# Mutating a minibinder against an OsmC family peroxiredoxin

The target was an OsmC family peroxiredoxin from Chloroflexota.

Target sequence: MPRERAMATVTADYQERKRIVFNARGREFVNVRERAEDGPVGYSSTELLLIALGNCSLGALLNHDLLKDEVVLDCSAVLEASMVPNPTRIERIEVAVRLEVEGPALLECREAIEYASCACPLCNTLGDRIHTTLYLSCPSTART

Starting binder sequence: GSSEEADEREEAFLEQYGEEAFLKSVKLLAKALRSLAKDGPDRFEELVSFFRSFARRTRALVLARLAEEDRQ

Computed backbone of the complex, before any changes:
């Protein structure tokens, strides 16, 4: 008997005052479509995509077997999307990941860790549009 | 070439951090290769390229470690 494939489902409901209410597994997220004088109140669709990609990439990285027994001191990312017209679409997403680890042994694994940060489902789906750069460091006093 | 650059980086690493850290890095590189191999044949070229980027001593040590692990 074949197993049911894993699925993810989100409902989206447009409400008053230009709000869209999303629900997944009973968890609610509201994005506001209104604009104020200082700019948009909610997130753009591109920003929401980048948020999802950042969540996926950092999650995959921090749960990777290479980091399982290591002490991570800091982990952050900047994601930037480049747009082109006709039709309007994302051409490229640059992902800069900064990872600081306690010990120096992982410094030799920079390329593997960089690969791991983009071995997540969303990165696999978006393919060669994603360009990841890893900045890997350890404190100068890490050596005993 | 690329192997000579990797050998130079390995020597610098050994000088700065010592043999214990180096041997741990060999263990981590072997783990990295197994992780990449789990992605299946779609990633074969990336796996080969990654392995070829290692310093010569590191390649030998990683292969020896993987062979020993497979004999378990």
């Amino acid at each position: 008997m074949p197993r049911e494939r894993a699925m993810a489902t989100v409902t989206a409901d447009y409400q008053e005052r230009k709000r869209i209410v999303f629900n997944a597994r009973g968890r609610e997220f509201v994005n506001v479509r209104e604009r104020a004088e200082d700019g948009p109140v909610g997130y753009s669709s591109t920003e929401l995509l980048l948020i999802a990609l950042g969540n996926c990439s950092l999650g995959a990285l921090l749960n990777h077997d290479l980091l399982k027994d290591e002490v991570v001191l800091d982990c952050s990312a900047v994601l930037e999307a480049s747009m082109v017209p006709n039709p309007t679409r994302i051409e490229r997403i640059e992902v800069a990941v900064r990872l600081e680890v306690e010990g120096p042994a992982l410094l030799e694994c920079r390329e593997a860790i960089e690969y791991a940060s983009c071995a997540c489902p969303l990165c696999n789906t978006l393919g060669d549009r994603i360009h990841t750069t890893l900045y890997l460091s350890c404190p100068s006093t890490a050596r005993t | 070439g690329s192997s000579e650059e990797a050998d130079e980086r390995e020597e610098a690493f050994l000088e700065q951090y010592g043999e214990e850290a180096f041997l741990k890095s060999v263990k981590l590189l072997a783990k990295a290769l197994r992780s990449l191999a789990k992605d299946g044949p779609d990633r074969f070229e990336e796996l080969v390229s990654f392995f070829r980027s290692f310093a010569r001593r590191t390649r030998a040590l990683v292969l020896a470690r993987l062979a020993e692990e497979d004999r378990q």

All structures and binding outcomes here were predicted by computer, and none was measured.

## 1. A32Y

Binder A32, in helix 2, rested against target L66. Judged against the parent, here the starting design, the mutant's predicted hold was far looser, and it was discarded. No reliable bound arrangement emerged, suggesting that a space suited to a methyl group could not accommodate a tyrosine ring.

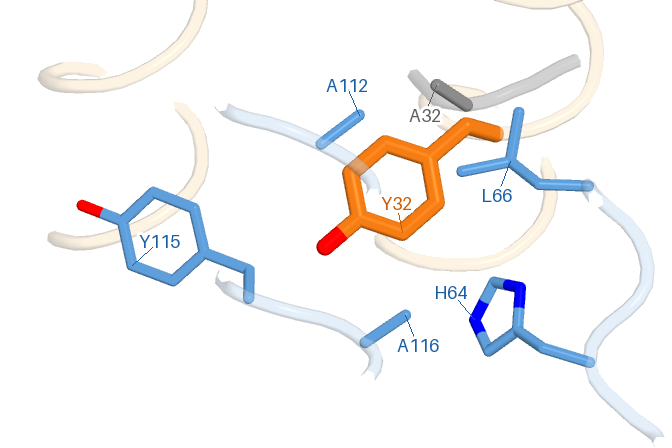
A32Y, with the old side chain in gray, the new one in orange, and target H64, L66, A112, Y115 and A116 in blue. Each close-up shows one of several predicted models, with close polar atoms joined by dashes; the discussion ignores those that don't recur across predictions.

## 2. L28K+E46V

Binder L28, in helix 2, lay against target L66, A105 and L106, while E46, in helix 3, hydrogen-bonded to target Y115. The modelled grip tightened, and this mutant became the parent.

K28 kept the A105 and L106 contacts, adding a salt bridge to target E70 and hydrogen bonds to the target backbone at L66 and K68. V46 settled against Y115, while binder K31 lost a hydrogen bond to the target backbone. Lysine plausibly suited this spot by combining a greasy stem with a charged tip, but neither mutation was tested alone.

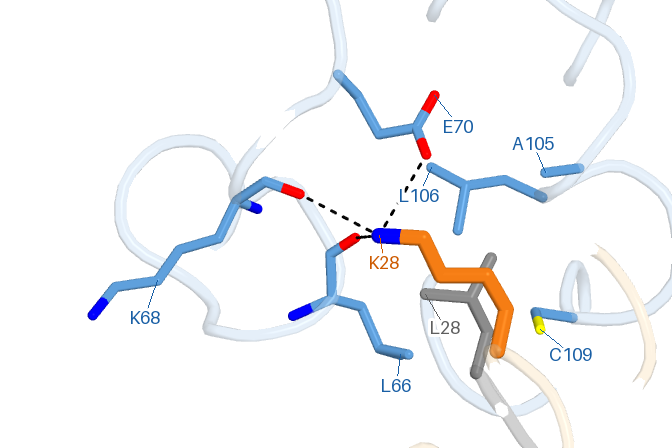
L28K among target L66, K68, E70, A105, L106 and C109.

## 3. G40A

Binder G40, in the loop after helix 2, had no consistent target contact. The mutant's predicted grip was tighter than before, so G40A was carried forward with L28K+E46V.

The new methyl group met target Y115. Nearby, binder D39 gained a hydrogen bond to target H64 as binder S35 lost its own. Alanine probably helped by covering part of the aromatic ring, and may also have stiffened the loop.

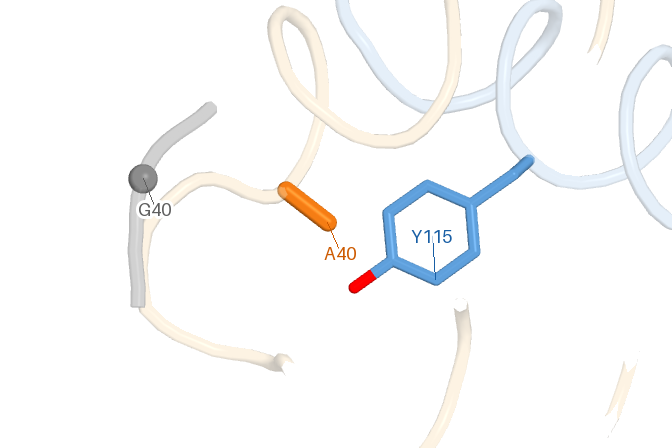
G40A beside target Y115, with the old binder laid onto the new pose.

## 4. L29K+R43W

Binder L29, in helix 2, contacted target E108 and C109, and loop residue R43 hydrogen-bonded to target Y115. Relative to the parent, the computed hold was much looser, and both mutations were dropped.

K29 formed a salt bridge with E108 but left C109, while W43 leaned on Y115 without the hydrogen bond. The bond between binder D39 and target H64 also disappeared. The new charge pair apparently could not repay these losses, though either mutation could have been responsible.

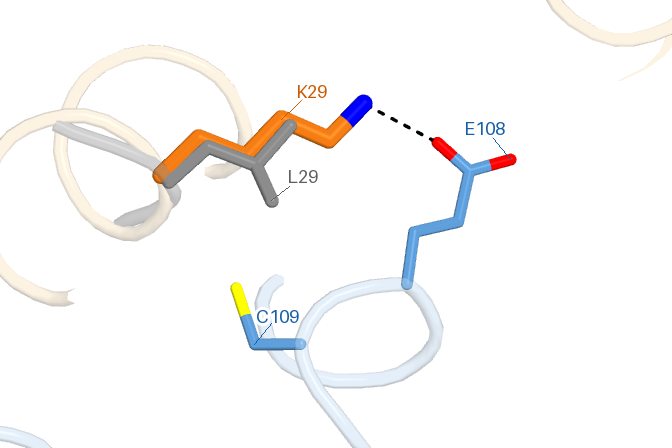
L29K beside target E108 and C109.

## 5. R9E+F50Y

Binder R9, in helix 1, grazed target E108, and F50, in helix 3, sat against target E111 and A112. The predicted grip loosened, so the parent stayed.

E9 had no lasting contact, while Y50 kept both partners. A negative charge near E108 may have been repelled, or the added hydroxyl may have been costly to bury; the contacts did not settle which.

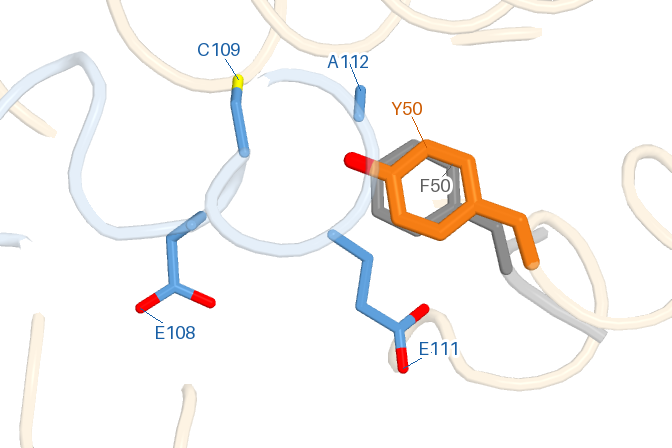
F50Y with target E108, C109, E111 and A112.

## 6. E10R

Binder E10, in helix 1, made no regular contact with the target. The mutant's modelled grip was far looser than before, and it was set aside. The binder could not be placed with confidence, and the contacts offered no explanation.

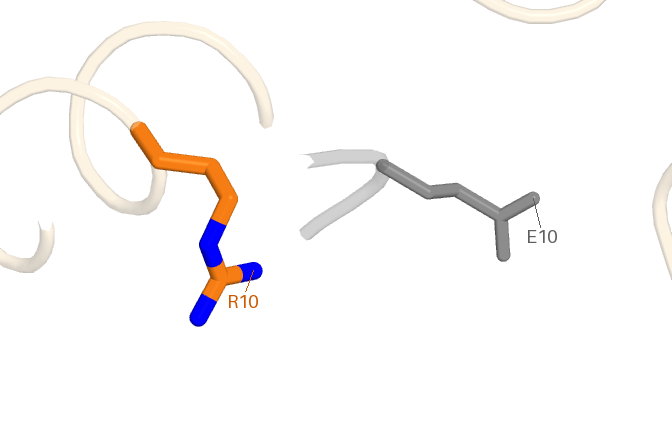
E10R laid onto the parent's pose, with no target residue close enough to draw.

## 7. Y17Q+K28R+K31Y

Binder Y17, in helix 1, touched target P104, L107 and C138. In helix 2, K28 bonded to target E70 and the nearby backbone, and K31 lay along target D65 and L66. Compared with the parent, the predicted hold was far looser, and nothing was kept.

No dependable complex was obtained. Removing an aromatic ring from a nonpolar patch was one plausible cause, but the mutations' effects could not be separated.

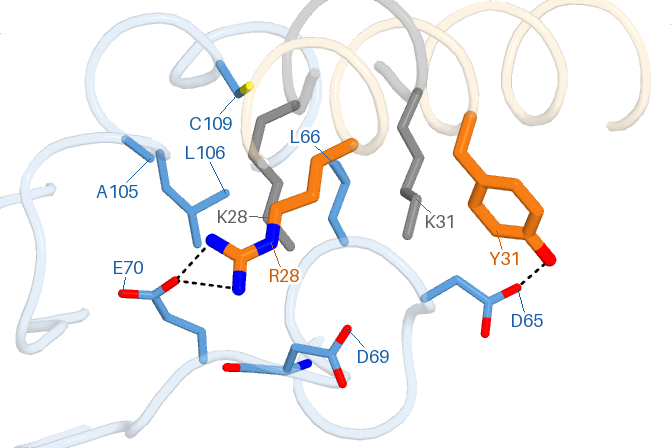
K28R+K31Y near target D65, L66, D69, E70, A105 and L106.

## 8. K31R+S35R+F50N

Binder K31 contacted target D65 and L66, S35 in the same helix brushed target H64 and L66, and F50 covered target E111 and A112. The computed grip loosened sharply, leaving the parent in place.

The binder sat differently, with both arginines forming salt bridges to target D69 and N50 making no stable contact. The arginines may have drawn it aside, or losing the phenyl ring may have let it shift. Again, new salt bridges did not ensure a better design.

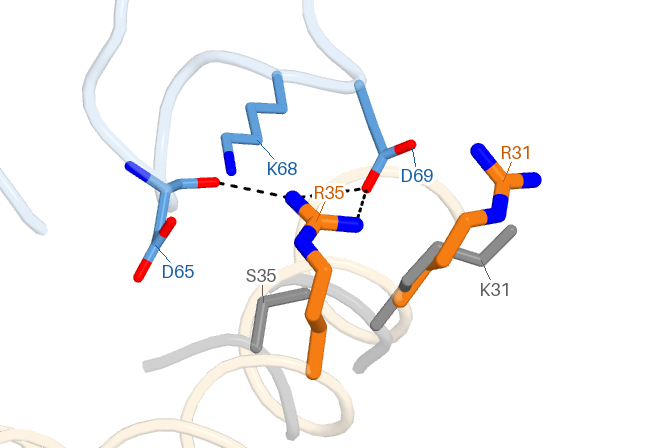
K31R+S35R near target D65, K68 and D69, with the old binder laid onto the new pose.

## 9. F13P

Binder F13, in helix 1, rested on target P104. The mutant's expected grip was much looser than before, and it was rejected. Its position on the target became uncertain. Proline lacks the backbone hydrogen that a helix needs, so it probably distorted helix 1 besides removing the aromatic contact.

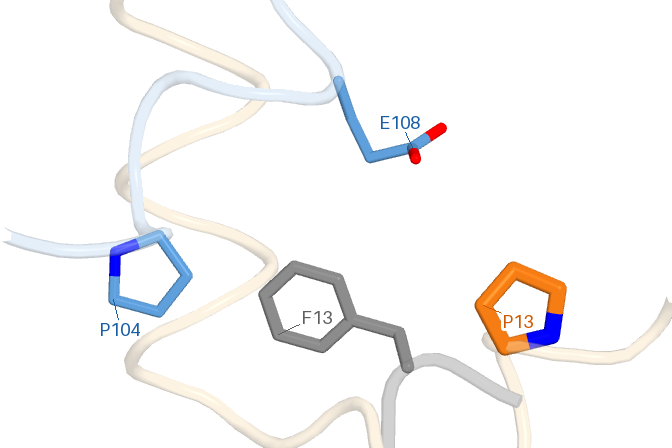
F13P laid onto the parent's pose, near target P104 and E108.

## 10. D39E

Binder D39, at the end of helix 2, hydrogen-bonded to target H64 and touched target A119. Judged against the parent, the predicted hold was neither appreciably firmer nor looser, so D39 stayed. E39 preserved both interactions, suggesting that the site accepted a carboxylate on either length of side chain.

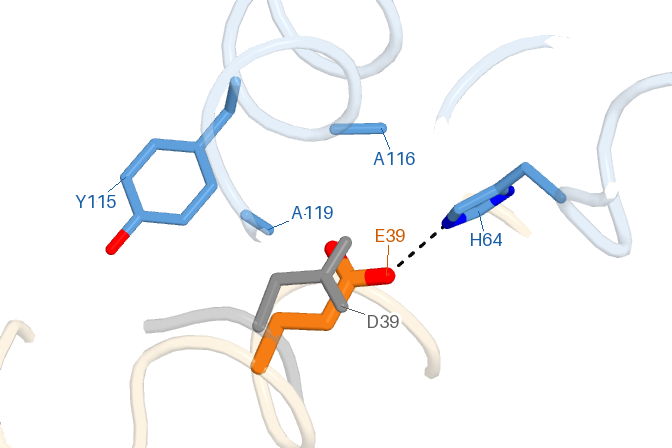
D39E with target H64, Y115, A116 and A119.

## 11. S25F+K28Q+A32K

Along binder helix 2, S25 touched target A105, K28 paired with target E70, and A32 nestled against target L66 and C109. The modelled grip loosened greatly, and the mutant was abandoned.

No trustworthy placement was found. Crowding at position 32 would fit the A32Y result, although bulk at 25 or the lost charge at 28 could also have mattered.

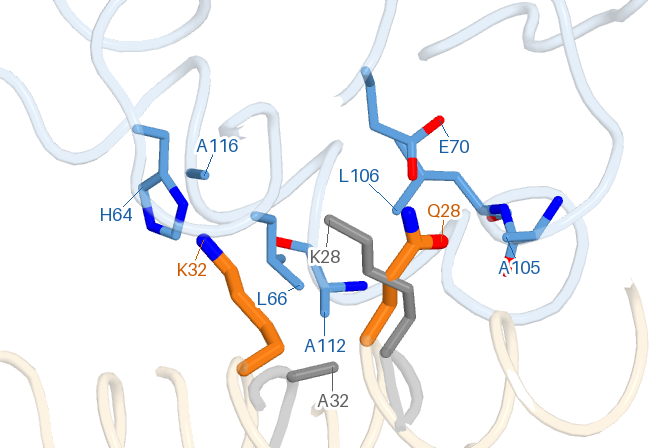
K28Q+A32K laid onto the parent's pose, near target H64, L66, E70, A105 and L106.

## 12. R43Y+F50D

Binder R43 hydrogen-bonded to target Y115, and F50 lay on target E111 and A112. The predicted grip was far looser than before, and the parent was retained.

The modelled complex was too uncertain to assign contacts. Replacing a phenyl ring with an acid beside E111 probably traded packing for repulsion, though the share due to R43Y was unknown.

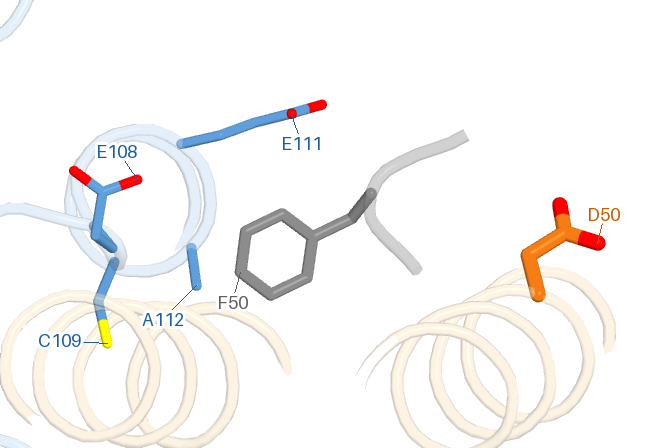
F50D laid onto the parent's pose, near target E108, C109, E111 and A112.

## 13. K31Y

Binder K31 ran alongside target D65 and L66. Against the parent, the mutant's computed hold was looser, so lysine stayed.

Y31 kept both contacts and even hydrogen-bonded to D65. Losing a positive charge beside this acidic target loop may have outweighed that bond. The setback was smaller than in mutant 7, implying that Y17Q, K28R or both had contributed there.

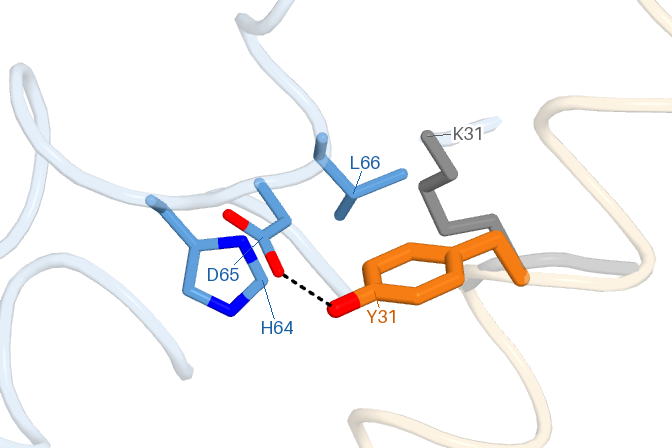
K31Y beside target H64, D65 and L66.

## 14. Q16K+L29A+D39E

Binder Q16, in helix 1, skimmed target T141 and R143; L29 contacted target E108 and C109; and D39 engaged target H64 and A119. The predicted grip loosened, and none of the mutations was adopted.

K16 made a backbone hydrogen bond with R143 and E39 still bonded to H64, but A29 scarcely reached C109. Since D39E alone had changed little, and mutant 4 had also suffered without L29, lost leucine packing was the likeliest cause, though an unproven one.

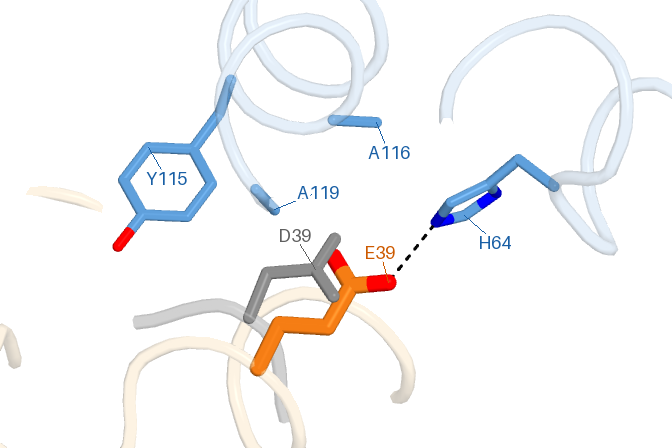
D39E near target H64, Y115, A116 and A119.

## 15. S35D

Binder S35 made only glancing contact with target H64 and L66. The mutant's modelled grip was much looser than before, and it was discarded.

D35 remained marginal. Binder K31 gained a salt bridge to target D65, but binder D39 lost its hydrogen bond to H64. An acid was probably unwelcome so close to nonpolar L66 and the binder's own D39.

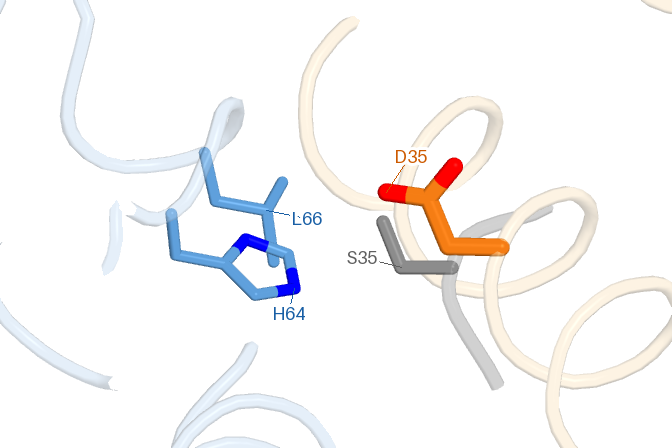
S35D beside target H64 and L66.

## 16. F50I

The ring of binder F50 sat over target E111 and A112. Compared with the parent, the predicted hold was looser, so phenylalanine stayed.

I50 merely grazed target E108, and binder L29 lost its contacts with target E108 and C109. Hydrophobicity alone seemed insufficient here: the ring's reach and flat shape probably mattered too.

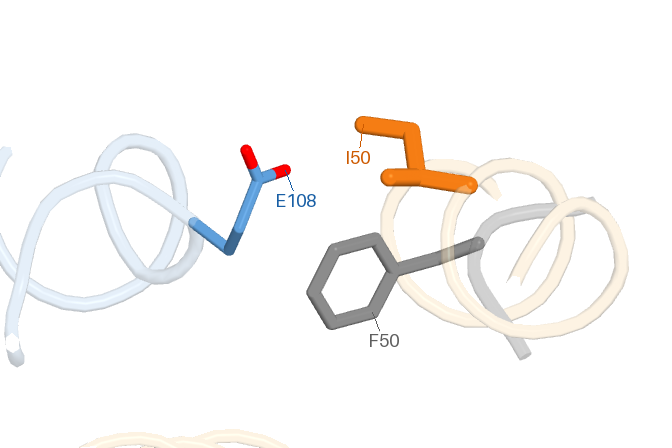
F50I near target E108, with the old binder laid onto the new pose.

## 17. K24A+S35A+R65Q

Binder K24, in helix 2, touched target A105, and S35 lightly met target H64 and L66. Binder R65, in helix 4, had no persistent target contact. The predicted grip tightened greatly, and this mutant became the parent.

A35 now rested against L66, A24 hardly reached A105, and Q65 stayed out of contact. Binder F54 gained a contact with target E108, while K28 lost its hydrogen bonds to the target backbone. A small nonpolar residue beside L66 would fit the poor results with aspartate and arginine at 35, but no mutant isolated S35A, so the credit belonged to the set.

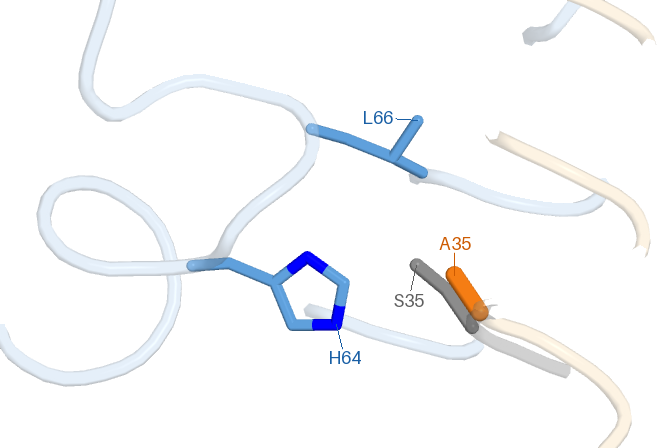
S35A beside target H64 and L66.

## What this target wanted from a binder

The best design carried K24A+L28K+S35A+G40A+E46V+R65Q. It was predicted to bind far better than the start, with a confidently modelled interface.

Final binder sequence: GSSEEADEREEAFLEQYGEEAFLASVKKLAKALRALAKDAPDRFEVLVSFFRSFARRTRALVLAQLAEEDRQ

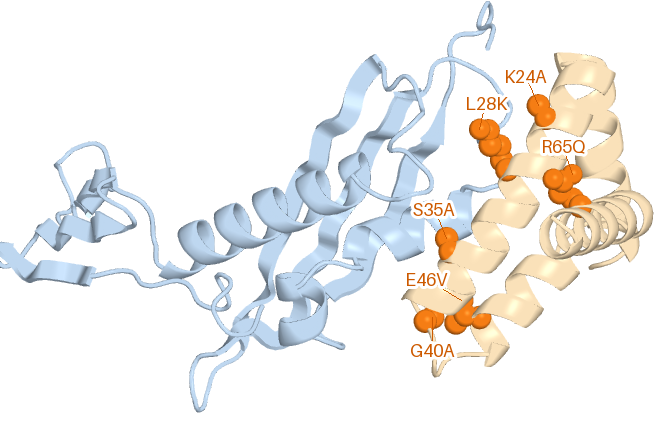
The final complex, with the target in pale blue, the binder in pale orange and side chains that differ from the start as orange spheres.

The predictions favored a largely nonpolar face on binder helix 2, with small alanines at 32 and 35 against target L66 and leucine at 29 against target E108 and C109. Binder L36, A40 and V46 gathered around target Y115, and G40A was the only gain traced to a single mutation. Aromatic binder residues completed the surface: F13 and Y17 on target P104, F50 on target E111 and A112, and F54 on target E108.

Charge was favored at particular binder positions: lysine at 28 for target E70, lysine at 31 beside target D65, and either acid at 39 for target H64. Binder R9 also paired with target E108 in the final model.

The predictions argued against bulk at binder position 32, an acid at 35, proline at 13, tyrosine at 31 and, for unclear reasons, arginine at 10. Every mutant that replaced L29 or F50 fared worse, although most carried other mutations too. Overall, they favored preserving close nonpolar packing over trading it for new salt bridges.